Side-chain replacements in a minibinder for D-alanyl-D-alanine dipeptidase

The target is a D-alanyl-D-alanine dipeptidase from the Bacteroidota/Chlorobiota group.

Target sequence: MLVNLKDYIPDLLTDVRYATVNNFTKQILYPNDTLRARRVVAVRLAQVQKQARKDGYQIKVFDAYRPLSVQKLMWSIVPDERYVADPAKGSRHNRGCAVDLTLCDSSGAELDMGSAYDEFTERSSITFLELPDETLANRRRLASYMHANGFSVLPTEWWHFDVNGWEQFAILDE

Starting binder, 79 residues: MDVFDELDFEELIEIAAEYLQTQDLYDEFVRYVRRLRRGERPEEVLEEFRRFLRRNERELRRHAEEYLRDRRRGEARRR

Structure prediction before any mutation:
Amino acid sequence: MLVNLKDYIPDLLTDVRYATVNNFTKQILYPNDTLRARRVVAVRLAQVQKQARKDGYQIKVFDAYRPLSVQKLMWSIVPDERYVADPAKGSRHNRGCAVDLTLCDSSGAELDMGSAYDEFTERSSITFLELPDETLANRRRLASYMHANGFSVLPTEWWHFDVNGWEQFAILDE
Amino acid sequence: MDVFDELDFEELIEIAAEYLQTQDLYDEFVRYVRRLRRGERPEEVLEEFRRFLRRNERELRRHAEEYLRDRRRGEARRR
Repeated sequence: MLVNLKDYIPDLLTDVRYATVNNFTKQILYPNDTLRARRVVAVRLAQVQKQARKDGYQIKVFDAYRPLSVQKLMWSIVPDERYVADPAKGSRHNRGCAVDLTLCDSSGAELDMGSAYDEFTERSSITFLELPDETLANRRRLASYMHANGFSVLPTEWWHFDVNGWEQFAILDE
Repeated sequence: MDVFDELDFEELIEIAAEYLQTQDLYDEFVRYVRRLRRGERPEEVLEEFRRFLRRNERELRRHAEEYLRDRRRGEARRR
């Protein structure tokens, strides 16, 4: 079952680029900016937000559940596995088990993470360590909140996290 | 032979980063990677880095063994 993230995190900042033309496909892929995920994701992400708030930070979510039909549309526009997971295999986003997010200060300003959301370059990898110490610390802070709450980072994308145990959840097209 | 000796520099970084990003040893890890990528005494620094990894965590060895198993089967880590 998918739930609305804002029902669990009422103060959640979002920037749902796939509900706008401001994304790598240059097309509106979602009918609205509502973000959904598996209940376990929403519950754990609420704990991430609570922990971040204690330290004077907050999260901003770019994407979460992505219907398989939208994955197929993305693939039809950009048939390139460097950018889009092959819909025949599906994406952890299609299972409702992935979130793309960044960390913001208390005012809602995004911290410098060293590369932009959906920047498909080597700079976006957590193995790219030729960044300012403060930038690495920002990435580390986000990763620490997420790890403590049962998520794991996709090493090539500093913004992408999967809930542990995602394998047990089916691919969806809701 | 120690599993860390079978891996090149970039493979060691990939295995280590996912685990160490959230650990107390992160700053030391970053310093080794920066030295290696600058070309600072590459053979000597690489051996120091391998010793650093060996001294630290059972988890790092477990991840390295898994990586080598997947590499021998022709599998690459995928997102």

All structures and binding effects described here were computed rather than measured.

1. The first candidate combined A17→E, R37→A and R77→M. All told, it was predicted to bind much more weakly than the starting design, our reference. It had no reliable placement on the target. In the reference, A17 in helix 1 lay against target I126, and R37 in helix 2 hydrogen-bonded to the target's T127 backbone. Glutamate may have crowded a greasy contact, and alanine could not supply that bond.

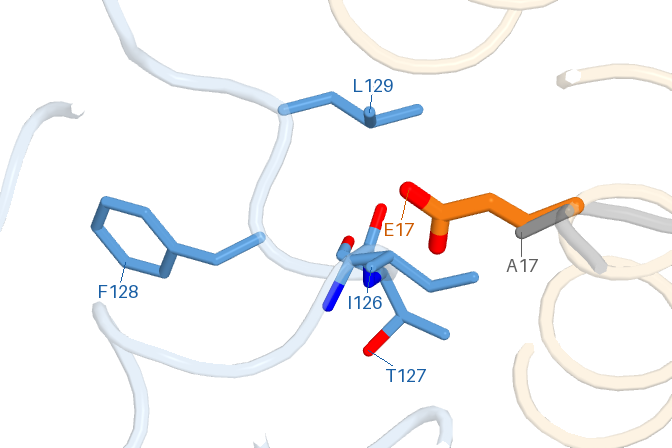
A17→E overlaid on the reference pose, with the old side chain gray, the new one orange and target I126, T127, F128 and L129 blue. Dashes in these pictures mark polar contacts in a single prediction; the text goes by what most predictions agree on, which may be fewer bonds.

2. For A17→E, Y26→A and F29→V, the predicted binding was greatly weakened, again without a dependable pose. Binder Y26 and F29, both in helix 2, had rested on target R140 and L129 respectively. Trimming both rings probably removed useful packing, though the glutamate could also have been responsible.

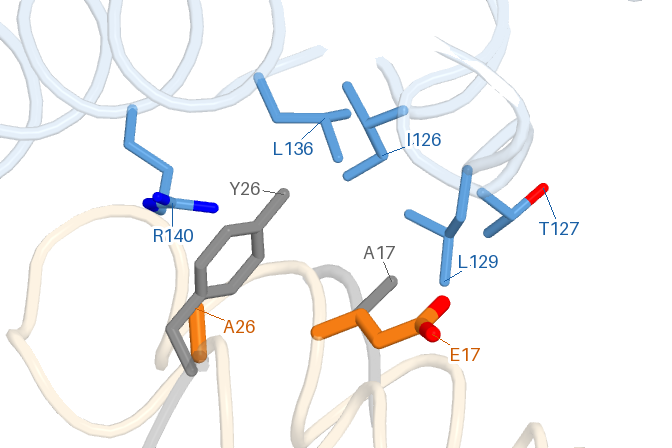
A17→E and Y26→A with target I126, T127, L129, L136 and R140.

3. Compared with the reference, the binder carrying A17→N, R77→Y and R79→H showed a large loss of predicted affinity. No clear complex emerged. The two tail arginines had only grazed the target, so I suspected the polar asparagine facing target I126, although nothing isolated it.

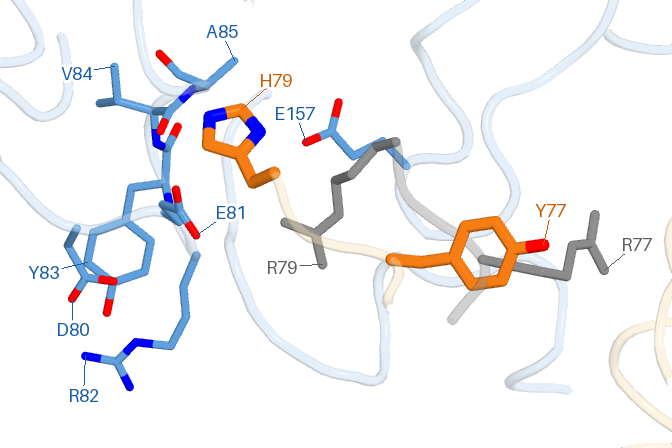
R77→Y and R79→H overlaid on the reference pose, near target E81, R82, Y83 and E157.

4. Versus the reference, E18→Y with Y26→F and V33→L was predicted to bind far worse. Its position on the target was uncertain. Binder E18 had skimmed target I126, V153 and P155, while V33 had sat against target L129. Extra bulk at either site might have disturbed the fit; position 26 lost only a hydroxyl.

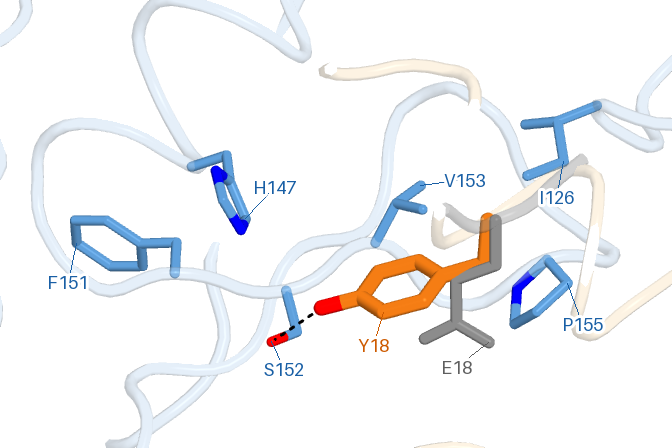
E18→Y with target I126, H147, V153 and P155.

5. The model's verdict on I13→L, Y26→L and R37→N was severely impaired binding, with no trustworthy pose. Binder I13 had leaned on target T127, and R37 had bonded to that residue's backbone. Reshaping one and shortening the other may have loosened this spot, just as the ring against target R140 was removed.

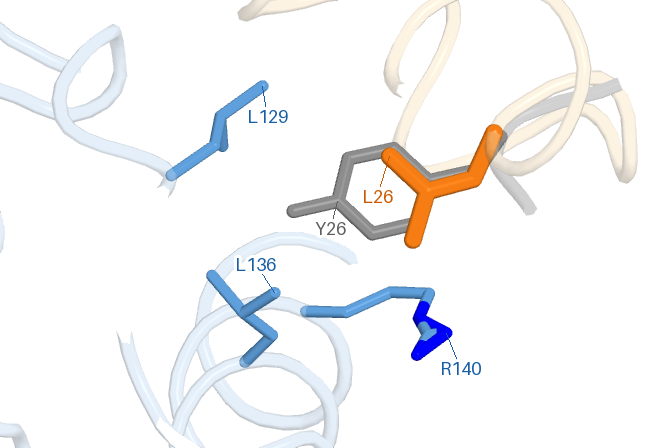
Y26→L with target L129, L136 and R140.

6. After D24→E, Y26→W and R79→K, predicted affinity was about the same, and the reference stayed. The tryptophan kept target R140 and reached L129. The lysine, unlike the loosely placed arginine, settled against target Y18 and F120 and formed salt bridges with D100 and D118, though near the like-charged target R66. Binder E24 made no lasting contact, F29 left target L129, and R34 lost its bond to the target's L131 backbone. Gains and losses perhaps cancelled.

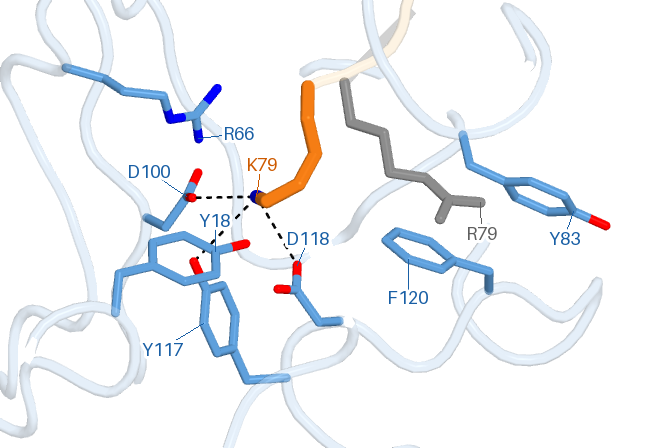
R79→K, with the old binder overlaid on the new pose, among target Y18, R66, D100, D118 and F120.

7. Overall, the E18→V, Y26→I and R77→F variant was expected to bind much more weakly. It could not be placed with any certainty. Valine and isoleucine are β-branched and less comfortable in helices, and isoleucine lacked the flat face that binder Y26 had offered target R140. Either effect could have mattered.

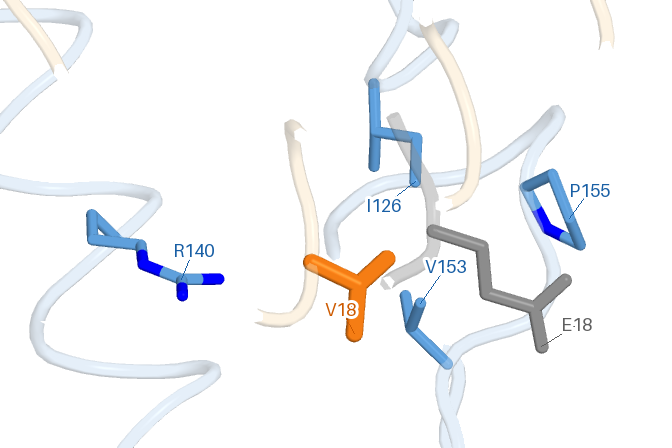
E18→V with target I126, R140, V153 and P155.

8. For I13→M, Q21→H and Y26→W, computed binding was greatly weakened. Binder M13 still met target T127, and W26 met R140. H21 kept the glutamine's contacts with target I126 and R140 but traded A143 for R139. Binder F29 left target L129, and R34 lost its L131 bond and D133 salt bridge. Since W26 had been tolerated in candidate 6, the other replacements were more suspect, but the contacts did not explain so large a drop.

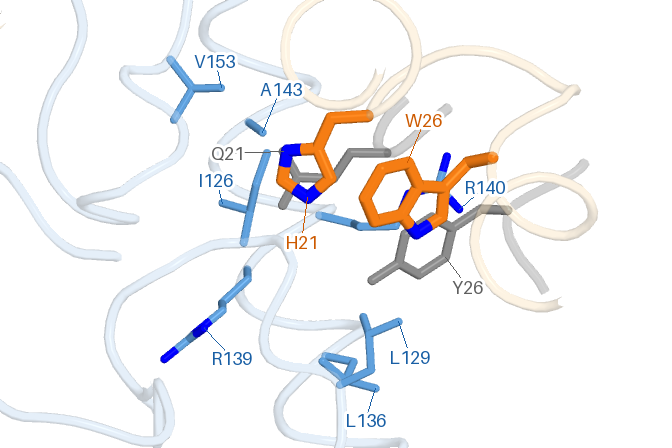
Q21→H and Y26→W with target I126, L129, R139, R140 and A143.

9. Relative to the reference, the binder with T22→I, F29→W and R79→E showed a loss of predicted affinity. Binder I22 kept target A143 and exchanged S144 for H147, W29 stayed on L129, and Q21 slipped off A143. E79 hydrogen-bonded to target S91 and the R92 backbone, away from the acidic pocket the lysine had found. Those new bonds may not have repaid the disturbance around helix 1.

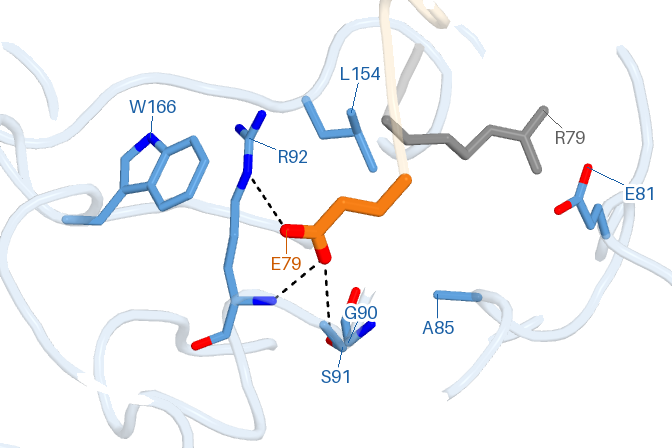
R79→E with target E81, A85, S91 and R92.

10. Against the reference, E18→M with Y26→D and R34→N was modelled as binding far worse. No credible arrangement was found. Binder R34, in helix 2, had bonded to the target's L129 and L131 backbone and paired with D133, which probably lay beyond asparagine's reach. Aspartate might have complemented target R140 in charge, but it gave up the ring's packing.

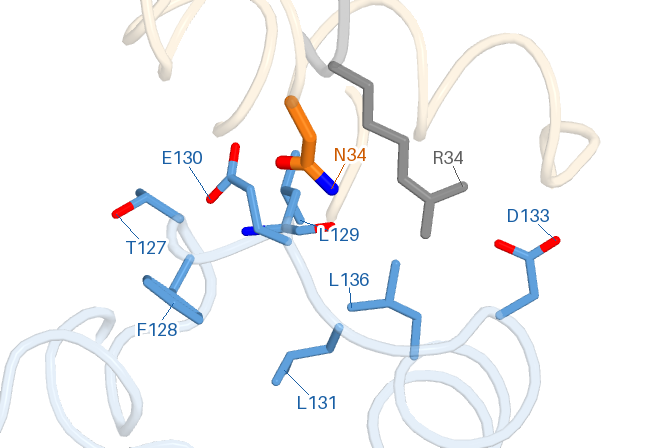
R34→N overlaid on the reference pose, near target L129, L131 and D133.

11. The prediction for A17→V, E18→Q and R34→N was impaired binding. Binder V17 still met target I126, and Q18 settled against I126 and V153, but N34 retained none of the arginine's contacts. Binder Q21 also lost target I126 and R140, with L20 taking over the backbone bond to R140. Larger valine may have nudged helix 1 while helix 2 lost a tether.

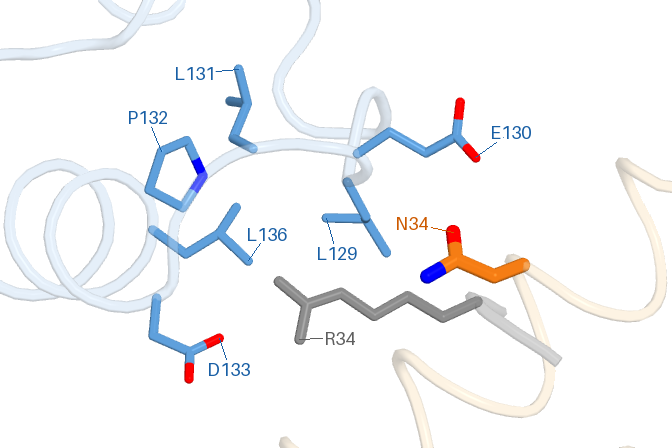
R34→N with target L129, E130, L131 and D133.

12. After F29→Y, R37→Q and N56→H, predicted affinity was lower. Binder Y29 only brushed target L129, and the shorter Q37 lost the hydrogen bond to the T127 backbone. Position 56, in helix 3, stayed clear of the target, so the looser hold of helix 2 was the likelier cause.

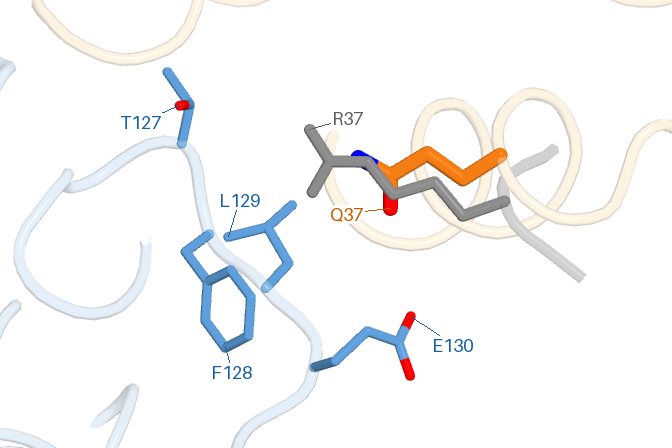
R37→Q with target T127, F128, L129 and E130.

13. Taken together, A17→V, Y26→K and V33→M gave a variant predicted to bind much more weakly. Its pose was unresolved. Lysine put a positive charge where a ring had faced target R140, and the other replacements added bulk at target I126 and L129. Valine 17 had allowed a complex in candidate 11, so it was probably not the sole cause.

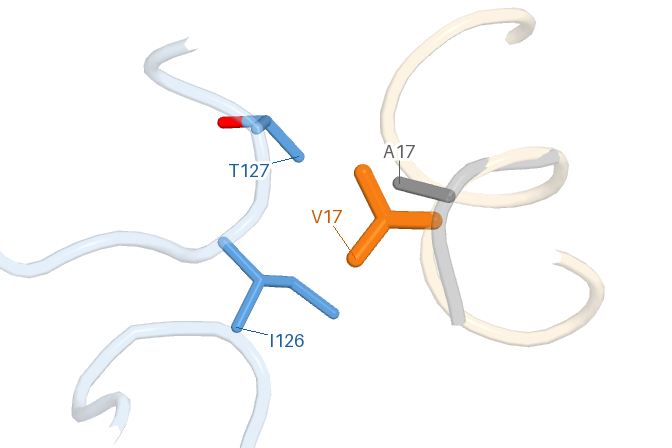
A17→V overlaid on the reference pose, beside target I126 and T127.

14. For V30→A, H63→F and E66→R, predicted binding improved, and this candidate became the reference. Alanine made less contact with target L129 than valine had, and binder F63 and R66, in helix 3, made no lasting target contact. The pose shifted: binder E14 and E18 met target P155, and R37 added a hydrogen bond to T127. Meanwhile, F29 left L129, and R34 lost L131 and D133. The smaller residue may have let the helices reseat, but an indirect effect from helix 3 was also possible.

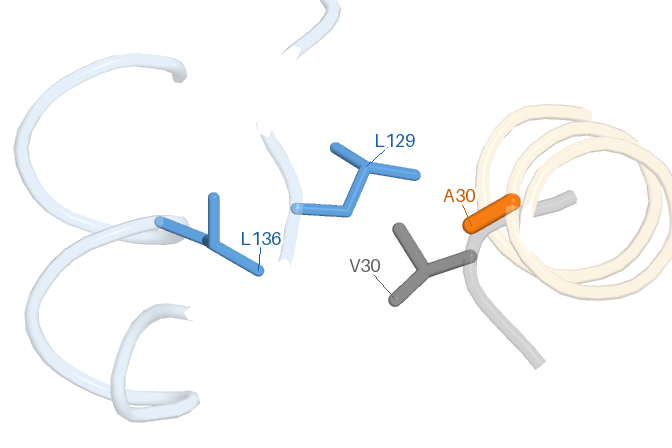
V30→A with target L129 and L136.

15. Compared with the new reference, the binder carrying Q21→M, Y26→F and E75→Y showed a gain in predicted affinity, and it was carried forward. Glutamine 21 had by now been packing only on target I126; methionine covered I126, R140 and A143 and kept the backbone bond to R140. F26 added target L129 to its R140 contact. In the tail, where E75 had been unengaged, tyrosine lay against target W166 and E167. Binder A76 gained a backbone bond to target R92, while E18 left P155. Broader nonpolar packing plausibly helped, though no single replacement could be credited, and F26 had also appeared in the much weaker candidate 4.

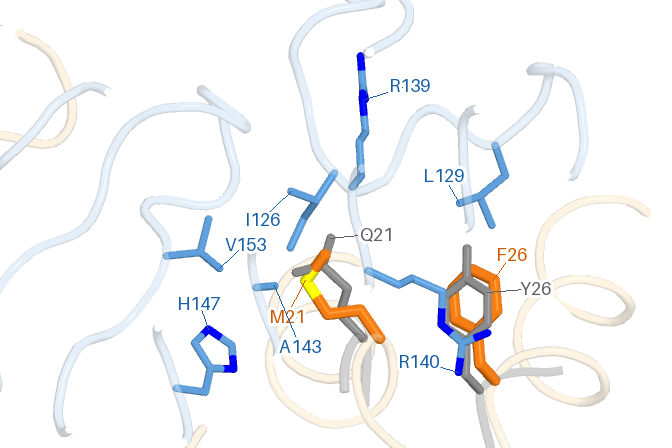
Q21→M and Y26→F with target I126, L129, R140 and A143.

Candidate 15 was the best design overall, carrying Q21→M, Y26→F, V30→A, H63→F, E66→R and E75→Y. It was predicted, with a well-defined interface, to bind far better than the start.

Final sequence: MDVFDELDFEELIEIAAEYLMTQDLFDEFARYVRRLRRGERPEEVLEEFRRFLRRNERELRRFAERYLRDRRRGYARRR

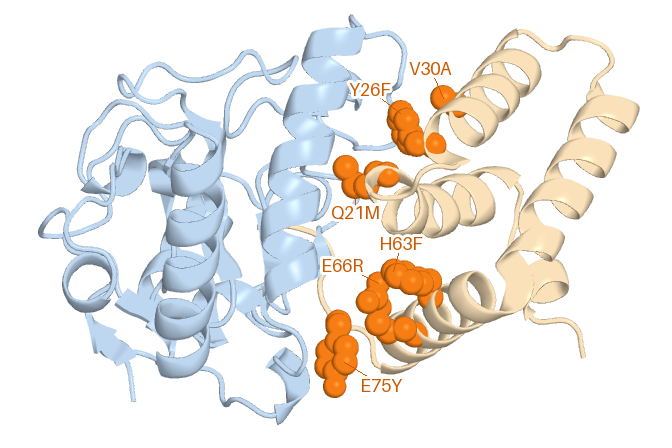
The final complex, with the target pale blue, the binder pale orange and the side chains that differ from the start as orange spheres.

The predictions favor a binder that covers the target's I126–L129 loop and the helix bearing R140 and A143. On helix 1, that means I13 against target T127, a small A17 against I126, methionine at 21 spanning I126, R140 and A143, and T22 beside A143. On helix 2, they favor an aromatic ring at 26 against target R140, modest side chains at 30 and 33 near L129, and long arginines at 34 and 37 to reach the loop's backbone. In the tail, they favor tyrosine at 75 against target W166 and a positive residue at 79, where the final arginine paired with target D118 and E157.

The replacements to avoid, on these predictions, are larger or polar residues at 17, nonaromatic ones at 26, and shorter ones at 34 or 37. Because every candidate changed several residues at once, these preferences remain inferences from combinations.